Mutating an antibody Fv against yeast YML108W

The target is the uncharacterized Saccharomyces cerevisiae protein YML108W, whose residues appear without a prefix: SKSNTYRMLVLLEDDTKINKEDEKFLKGKPGKMHEFVDELILPFNVDELDELNTWFDKFDAEICIPNEGHIKYEISSDGLIVLMLDKEIEEVVEKVKKFVEENN

The starting Fv, numbered sequentially along its heavy (H:) and light (L:) chains: VH: EVQLVESGAEVKKPGSSVKVSCKASGDSSNIGLVSWVRQAPGQGLEWMGGILALFGTTNYAQKFQGRVTITADESTSTAYMELSSLRSEDTAVYYCAREILYFENRKDYQIRLDVWGQGTTVTVSS VL: QSALTQPASVSGSLGQSVTISCTGSSSDIRRGFYVSWYQQHPGKAPNLMIYDTNRASGVSNRFSGSKSGNTASLTISGLQAEDEADYYCSSTLKDNRLVFGGGTKLTVL

Predicted complex (target, then binder):
């Protein structure tokens, strides 16, 4: 692919249903049902592991730690990060988008 | 779709070393998150270790500490597992597998292995 | 040395359901007991079936995972001949090392 850049899928917990349009991305994912919210392009490639680690240290400090217990995520070597927010922190979606924009 | 292809079967003498390769191919594939799992004839699966890119380290099962070295070459999308001081008990099929890391926080993660190589048979005999 | 204990074998008849258990040592496992399940046919590589309570991509809905306390369970309903295989549970322990259970041979009668 022309894009070897890491991508972040932002999912929000939904106890009531799964959006069928998101089924491809949600099949086999976490045990709770989640709604697809957005897909964000991250400022590093799949082979830039030092950049990934540096970016995530900052992301953890600014987003994950303040919302401890409400955020889960998955990382694989294919350049996909799945960020799962519980329903209590829906407003954090905008903070995630802003963080990605400001650290791009 | 990611595929993992391992190097061919090997016959080794006791006391020698073996180095098995695992090449990733497919869309957006790389080799930065790989586990190695072995299976002796008639026995169960045994995790040997894996690459933990997010921490810049490699983690090994206690049993293999000091004898196994796991490395990766991102430029060729190839991971390697080298096992030294081979004994007959090391006769096994050696699998590489792609890790998916699940995090509840940055320090505590769960590993699942979603794509597996075909396995490399290593026979250690005198 | 296995922190995860599985029965050595289970059996069931075509069309029935079977459950395979995986019990973790409380001293080794993390709270929540996150378990993955792998299926392995003779001569083949293992195949991820379940992670925690989710089915992996492409896995039949006849396979389901559940957990309670320190025990995880894989349930296979509507048994078919091709379900005959070895099944392994796995979990990442407190020290961030992955471990497999001893495996369970499923025989379909």
């Amino acid at each position: 692919s022309k894009s070897n850049t890491y991508r972040m899928l932002v999912l929000l917990e939904d106890d009531t249903k799964i959006n069928k349009e998101d089924e491809k991305f949600l099949k086999g994912k976490p045990g709770k049902m989640h709604e697809f919210v957005d897909e964000l392009i991250l400022p590093f490639n799949v082979d830039e592991l030092d950049e990934l680690n540096t970016w995530f240290d900052k992301f953890d400090a600014e987003i994950c730690i303040p919302n401890e217990g409400h955020i889960k995520y998955e990382i694989s070597s294919d350049g996909l990060i799945v960020l799962m927010l519980d329903k209590e922190i829906e407003e954090v979606v905008e903070k995630v988008k802003k963080f990605v924009e400001e650290n791009n | 779709e990611v595929q993992l292809v391992e190097s061919g079967a090997e016959v080794k003498k006791p006391g020698s070393s073996v180095k098995v390769s695992c090449k990733a191919s497919g869309d957006s594939s790389n080799i930065g998150l790989v586990s190695w799992v072995r299976q002796a004839p008639g026995q169960g699966l045994e995790w040997m270790g894996g690459i933990l890119a997010l921490f810049g380290t490699t983690n090994y099962a206690q049993k293999f500490q000091g004898r196994v070295t796991i490395t990766a070459d991102e430029s060729t999308s190839t991971a390697y597992m080298e096992l030294s001081s081979l004994r007959s008990e090391d006769t096994a099929v050696y699998y590489c597998a792609r890790e998916i890391l699940y995090f509840e926080n940055r320090k505590d993660y769960q590993i699942r292995l979603d794509v597996w190589g075909q396995g490399t048979t290593v026979t250690v005999s005198s | 040395q296995s922190a995860l204990t599985q029965p050595a074998s289970v059996s069931g008849s075509l069309g029935q359901s079977v459950t395979i258990s995986c019990t973790g040592s409380s001293s080794d496992i993390r709270r929540g007991f996150y378990v993955s399940w792998y299926q392995q046919h003779p001569g083949k590589a293992p195949n991820l079936m379940i992670y925690d309570t989710n089915r992996a991509s492409g896995v039949s809905n006849r396979f389901s995972g559940s957990k309670s306390g320190n025990t995880a369970s894989l349930t296979i309903s509507g048994l078919q001949a091709e379900d005959e295989a070895d099944y392994y549970c796995s979990s990442t322990l407190k020290d961030n090392r992955l471990v497999f259970g001893g495996g369970t041979k499923l025989t379909v009668l």

All structures and effects on binding described here are computed predictions, not measurements.

The first variant changes H:serine 29 to phenylalanine, H:phenylalanine 55 to tryptophan and H:arginine 106 to leucine. It is a poorer predicted binder, so the start remains the working design. H:Arg106 forms a salt bridge with Asp57 and a hydrogen bond to the Asn53 backbone. Leucine's side chain can do neither, and in a different pose it lies against Phe25, Leu26 and Leu80. Neither new aromatic residue makes lasting contact.

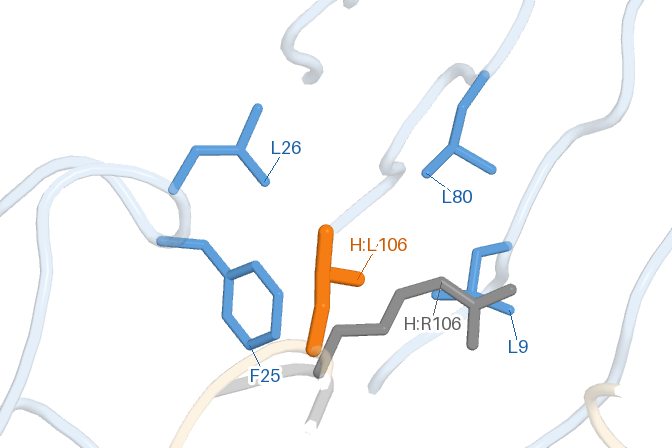
H:arginine 106 to leucine near Leu9, Phe25, Leu26 and Leu80, with the old binder overlaid on the new pose (old side chain gray, new orange, target blue). These views use one predicted model apiece and draw its polar contacts as dashes; a bond that most other predictions lack is treated as absent in the text.

Changing H:asparagine 30 to leucine and H:alanine 53 to histidine leaves predicted affinity about level, and neither is kept. H:Leu30 gives up a hydrogen bond to the Val46 backbone but adds contact with Asp47 and Leu49, while H:His53 settles against Leu49. Added packing may offset the lost bond.

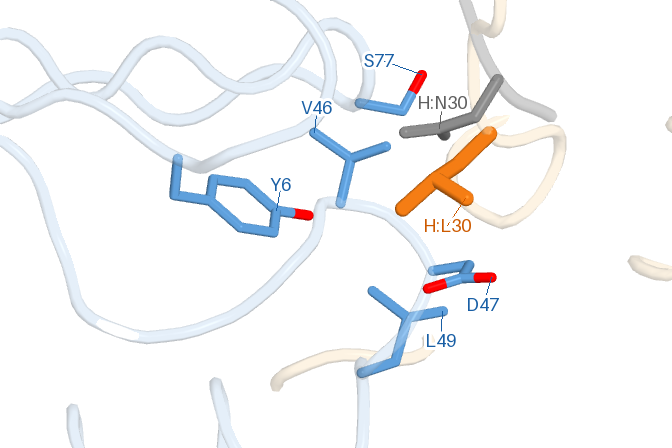
H:asparagine 30 to leucine, with Val46, Asp47, Leu49 and Ser77.

With H:glycine 56 to arginine, H:leucine 101 to phenylalanine and H:arginine 106 to leucine, predicted affinity decreases sharply. Leucine cannot maintain the salt bridge to Asp57, but the complex is too uncertain to show which mutation matters.

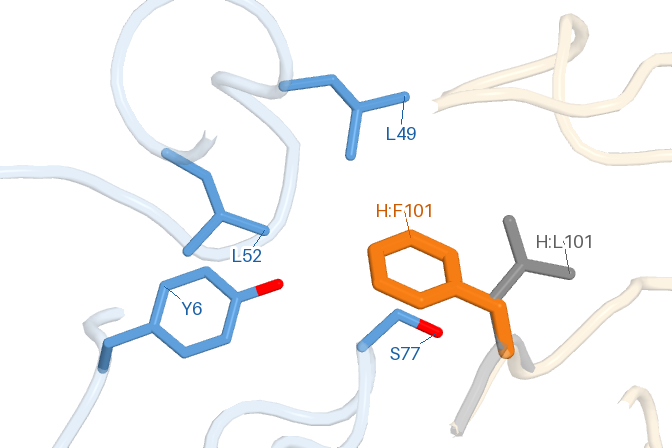
H:leucine 101 to phenylalanine near Tyr6, Leu49, Leu52 and Ser77, old binder overlaid.

Combining H:glutamate 99 to alanine, H:asparagine 105 to phenylalanine and L:asparagine 54 to valine gives a far poorer predicted binder. H:Glu99 only grazes Ser76, H:Asn105 grazes Tyr73, and L:Asn54 has no consistent partner. No reliable pose emerges, and these faint contacts do not explain the loss.

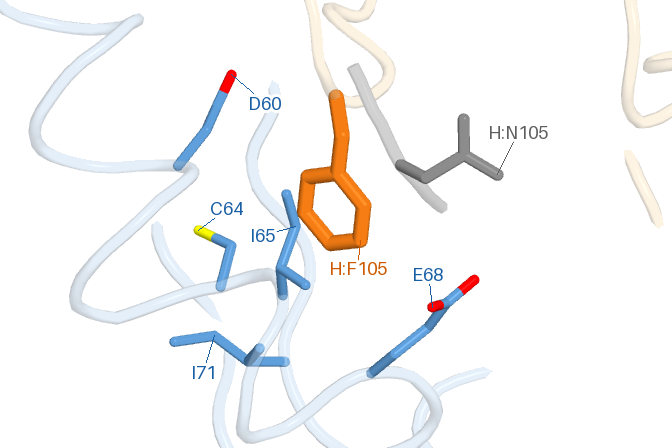
H:asparagine 105 to phenylalanine, with Asp60, Cys64, Ile65 and Glu68.

The next variant pairs H:leucine 101 to histidine with L:tyrosine 51 to tryptophan. Predicted affinity decreases greatly. H:His101 retains the backbone hydrogen bond with Ile75, and the framework residue L:Trp51 reaches Lys29. The pose shifts, however, taking H:Leu54 off Leu52 and Ile75. Losing this hydrophobic packing plausibly costs more than the new contacts return.

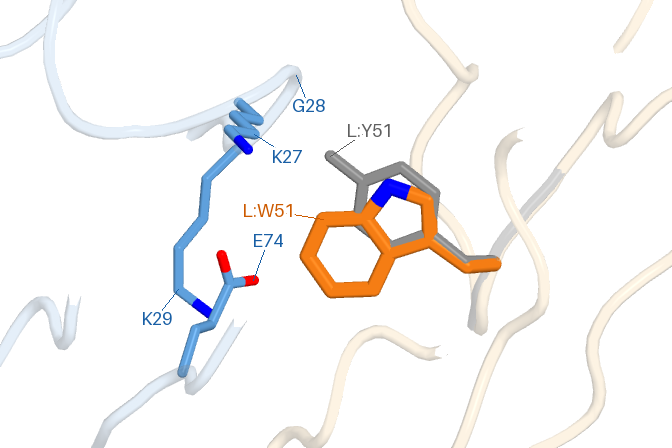
L:tyrosine 51 to tryptophan near Lys27, Gly28, Lys29 and Glu74, old binder overlaid.

Mutating H:asparagine 30 to leucine, H:leucine 54 to asparagine and H:arginine 112 to tyrosine yields a much poorer predicted binder. Without a dependable pose, only the old contacts offer clues: polar asparagine probably suits Leu52 and Ile75 badly, and neutral tyrosine cannot replace the salt bridge from H:Arg112 to Glu74.

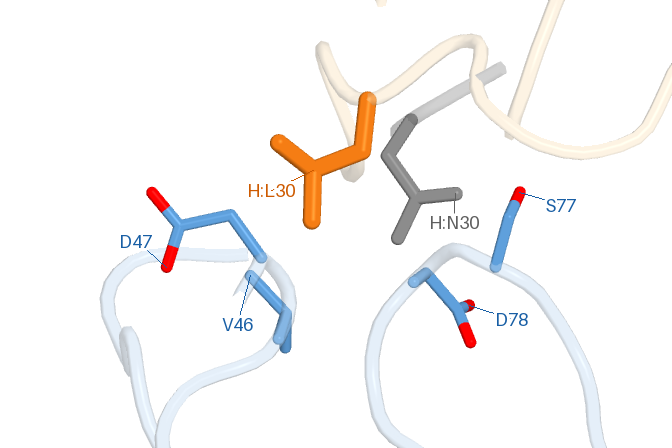
H:asparagine 30 to leucine, with Val46, Asp47, Ser77 and Asp78.

After H:leucine 33 to serine, H:leucine 54 to phenylalanine and H:glutamate 104 to tyrosine, predicted affinity decreases steeply. The Fv docks differently. H:Ser33 lacks leucine's contact with Ser76 and Ser77, H:Phe54 lands on Ser1, Glu39 and Ile41, and H:Tyr104 meets Asn19, Glu21 and Met33 instead of Lys72. Shrinking one leucine and enlarging the other may spoil the original fit.

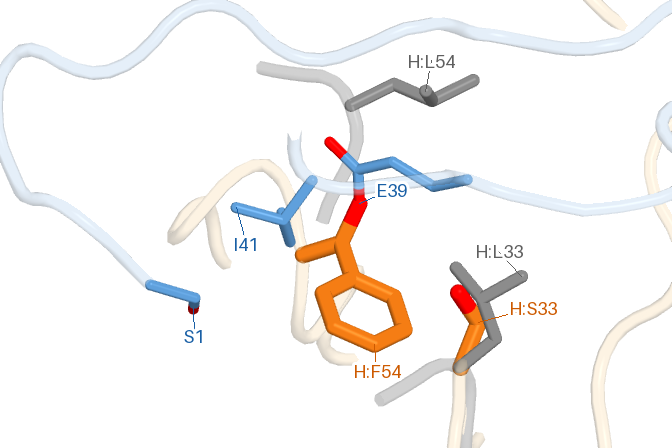
H:leucine 54 to phenylalanine and H:leucine 33 to serine, with Ser1, Glu39 and Ile41, old binder overlaid.

A variant carrying H:leucine 54 to asparagine, H:leucine 101 to phenylalanine and H:tyrosine 102 to arginine is a far poorer predicted binder. Its placement is unresolved. In the working design, H:Tyr102 covers Lys72, Glu74 and Met84, so arginine might be repelled by the lysine, while asparagine again removes the hydrophobic side chain of H:Leu54.

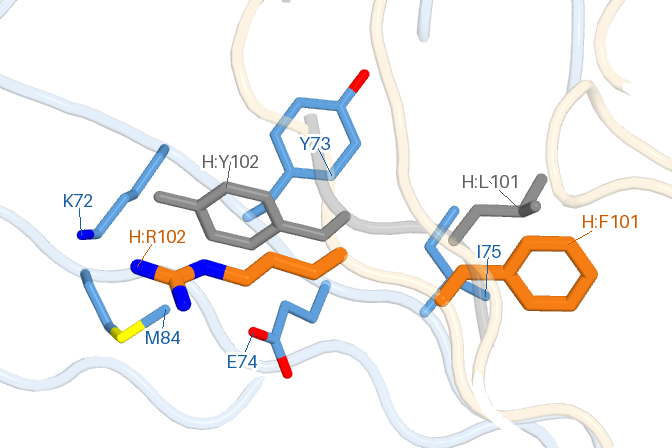
H:tyrosine 102 to arginine and H:leucine 101 to phenylalanine, with Lys72 through Ile75 and Met84.

Next come H:alanine 53 to leucine and H:arginine 112 to histidine. Predicted affinity decreases by a wide margin. Histidine, shorter and mostly uncharged, only brushes Glu74, and H:Leu53 gains no real purchase on Leu49. The missing salt bridge is a likely cause, though the mutations are not tested separately.

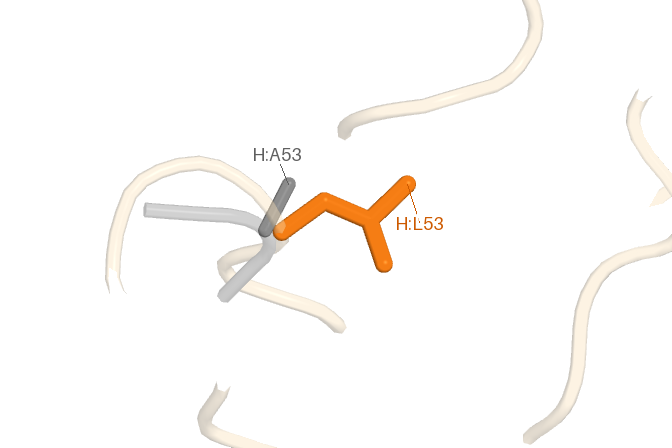
H:alanine 53 to leucine, old binder overlaid, with no target residue near enough to draw.

Together, H:serine 28 to threonine, H:glycine 32 to asparagine and H:leucine 33 to lysine make a poorer predicted binder. This loop, CDR-H1, loses its packing along Ser76, Ser77 and Asp78, and H:Lys33 merely skims Ile75. A charge may be hard to accommodate where leucine lies against the target.

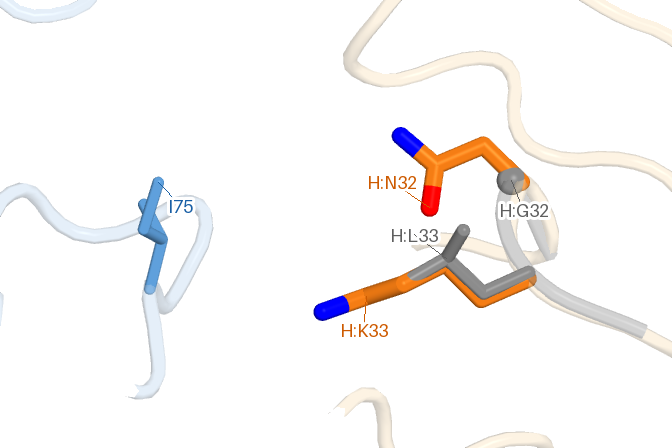
H:leucine 33 to lysine and H:glycine 32 to asparagine, with Ile75, old binder overlaid.

With H:asparagine 30 to glutamine and H:tyrosine 102 to valine, predicted affinity is essentially unchanged, and the start is still the working design. Glutamine preserves the hydrogen bond to the Val46 backbone. H:Val102 keeps Glu74 but loses Lys72 and Met84, suggesting that a large ring is dispensable here.

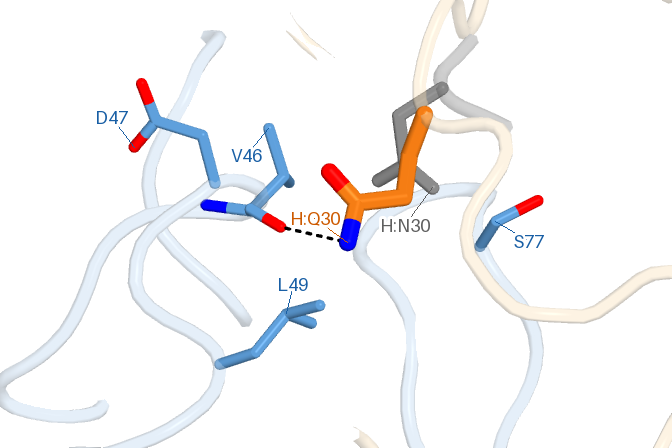
H:asparagine 30 to glutamine, with Val46, Asp47, Leu49 and Ser77.

Changing H:isoleucine 100 to methionine, H:leucine 101 to tryptophan and H:asparagine 105 to lysine produces a far poorer predicted binder. All three lie in CDR-H3, where H:Ile100 rests against Glu74 and the H:Leu101 backbone bonds to Ile75. The mutations may disturb the loop's fit along this target strand, but the pose is too uncertain to tell.

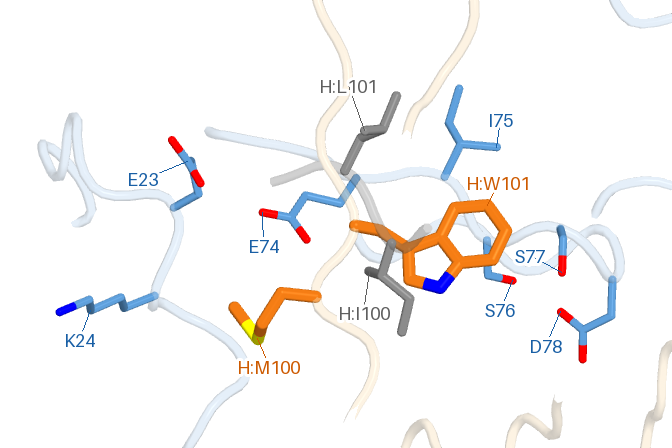
H:leucine 101 to tryptophan and H:isoleucine 100 to methionine, with Glu23, Lys24 and Glu74 through Asp78.

Another variant combines H:serine 28 to threonine, H:tyrosine 102 to threonine and H:glutamate 104 to tyrosine. It is a better predicted binder and becomes the working design. H:Thr102 still lies against Lys72 and Glu74 and adds a hydrogen bond to Glu74, probably because its short side chain puts a hydroxyl beside the carboxylate. H:Tyr104 keeps contact with Lys72, while H:Thr28 hardly reaches Asp78. The new bond may help, but the pose also shifts, bringing H:Phe55 onto Leu52, and no mutation earns sole credit.

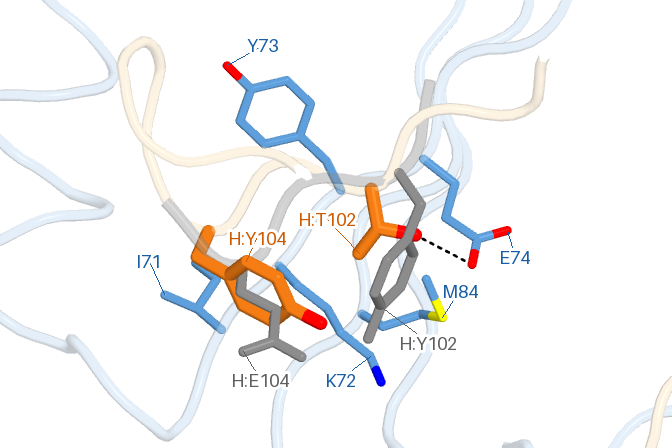
H:tyrosine 102 to threonine and H:glutamate 104 to tyrosine, with Ile71 through Glu74 and Met84.

With H:asparagine 30 to serine and H:threonine 102 to valine, predicted affinity probably decreases, and neither is kept. H:Ser30 still hydrogen-bonds to Ser77 but no longer packs against it. Valine resembles threonine in shape and stays on Lys72 and Glu74, yet has no hydroxyl to bond with Glu74. That hints at the bond's value, although either mutation could be responsible.

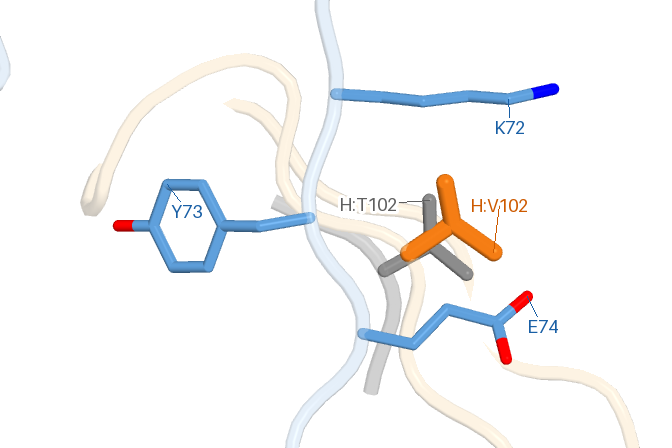
H:threonine 102 to valine, with Lys72, Tyr73 and Glu74.

Combining H:serine 29 to phenylalanine, H:phenylalanine 55 to tryptophan and H:glycine 56 to arginine gives a slightly better predicted binder, and all three enter the working design. Where glycine scarcely reaches Leu49, H:Arg56 forms a salt bridge with Asp50. H:Trp55 stays on Phe56 and Ile75 while trading Leu52 for Asn53, and H:Phe29 has no consistent partner. The salt bridge may contribute, perhaps partly offset by H:Asn30 losing its hold on Ser77.

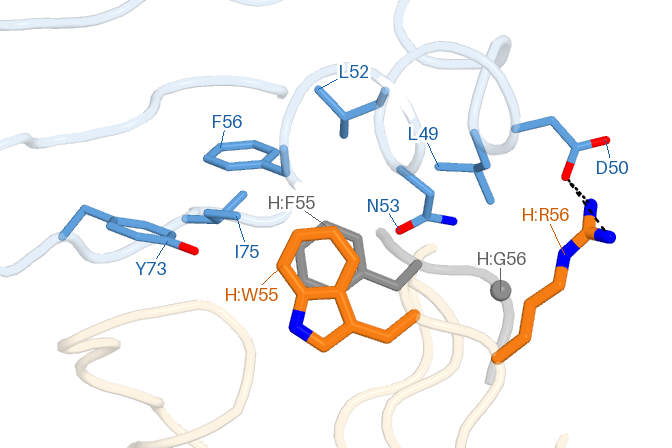
H:phenylalanine 55 to tryptophan and H:glycine 56 to arginine, with Leu49, Asp50, Asn53, Phe56 and Ile75.

The next variant pairs H:leucine 101 to phenylalanine with H:arginine 106 to leucine. Predicted affinity increases, and both are kept. By now H:Leu101 only skims the target strand, and H:Phe101 restores the backbone hydrogen bond with Ile75. H:Leu106 gives up the Asp57 salt bridge and the bonds to Asn53, but keeps its backbone bond to Asp60 and finds a hydrophobic partner in Phe56. As the pose shifts, H:Leu54 replaces H:Trp55 against that same ring. Both mutations appear earlier in poorer predicted binders, so their effect seems to depend on the surrounding sequence.

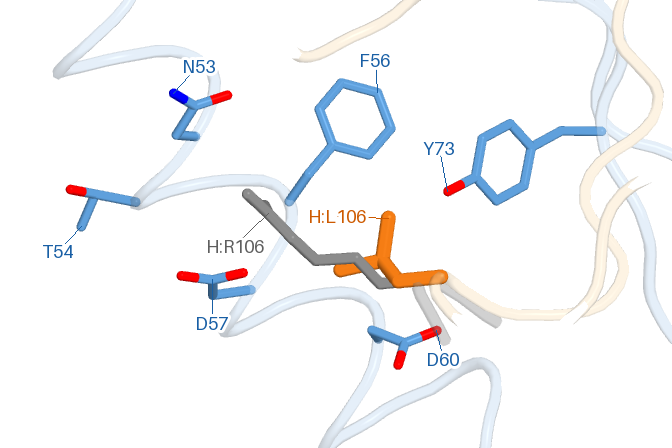
H:arginine 106 to leucine, with Asn53, Phe56, Asp57 and Asp60.

This working design is the best overall, and a far better predicted binder than the start: VH: EVQLVESGAEVKKPGSSVKVSCKASGDTFNIGLVSWVRQAPGQGLEWMGGILALWRTTNYAQKFQGRVTITADESTSTAYMELSSLRSEDTAVYYCAREIFTFYNLKDYQIRLDVWGQGTTVTVSS VL: QSALTQPASVSGSLGQSVTISCTGSSSDIRRGFYVSWYQQHPGKAPNLMIYDTNRASGVSNRFSGSKSGNTASLTISGLQAEDEADYYCSSTLKDNRLVFGGGTKLTVL

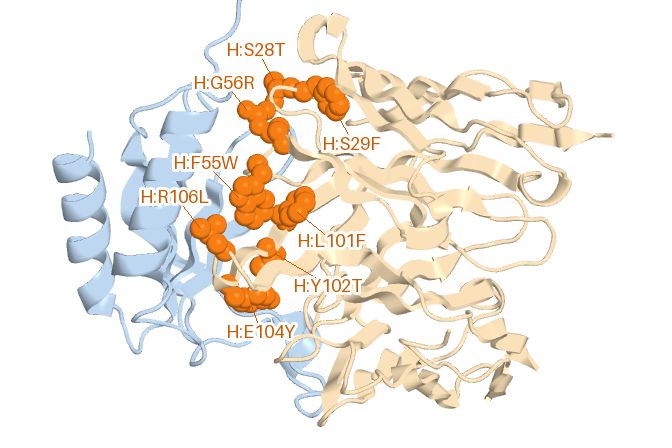
The whole final complex, with the target pale blue, the binder pale orange and the side chains that differ from the start as orange spheres.

Against this target, the predictions favor a CDR-H3 that runs along the strand from Lys72 to Ile75, with backbone hydrogen bonds from H:Phe101 to Ile75 and from H:Phe103 to Tyr73. Glu74 is well served by a long, positively charged side chain at H:112, a small hydroxyl-bearing one at H:102 and packing from H:Ile100. Leucines at H:33, H:54 and H:106 cover the surface from Ser77 across Ile75 to Leu52 and Phe56. Around this core, H:Arg56 bonds to the Val46 backbone in the final model, while L:Arg31 and L:Arg55 form salt bridges with Glu68 and Asp22.

The predictions disfavor variants that remove H:Arg112, put serine or lysine at H:33, or put asparagine or phenylalanine at H:54, though each of these comes with other mutations. Phenylalanine at H:101 and leucine at H:106 are favored only after the other retained mutations are in place, so they are best judged together with their neighbors.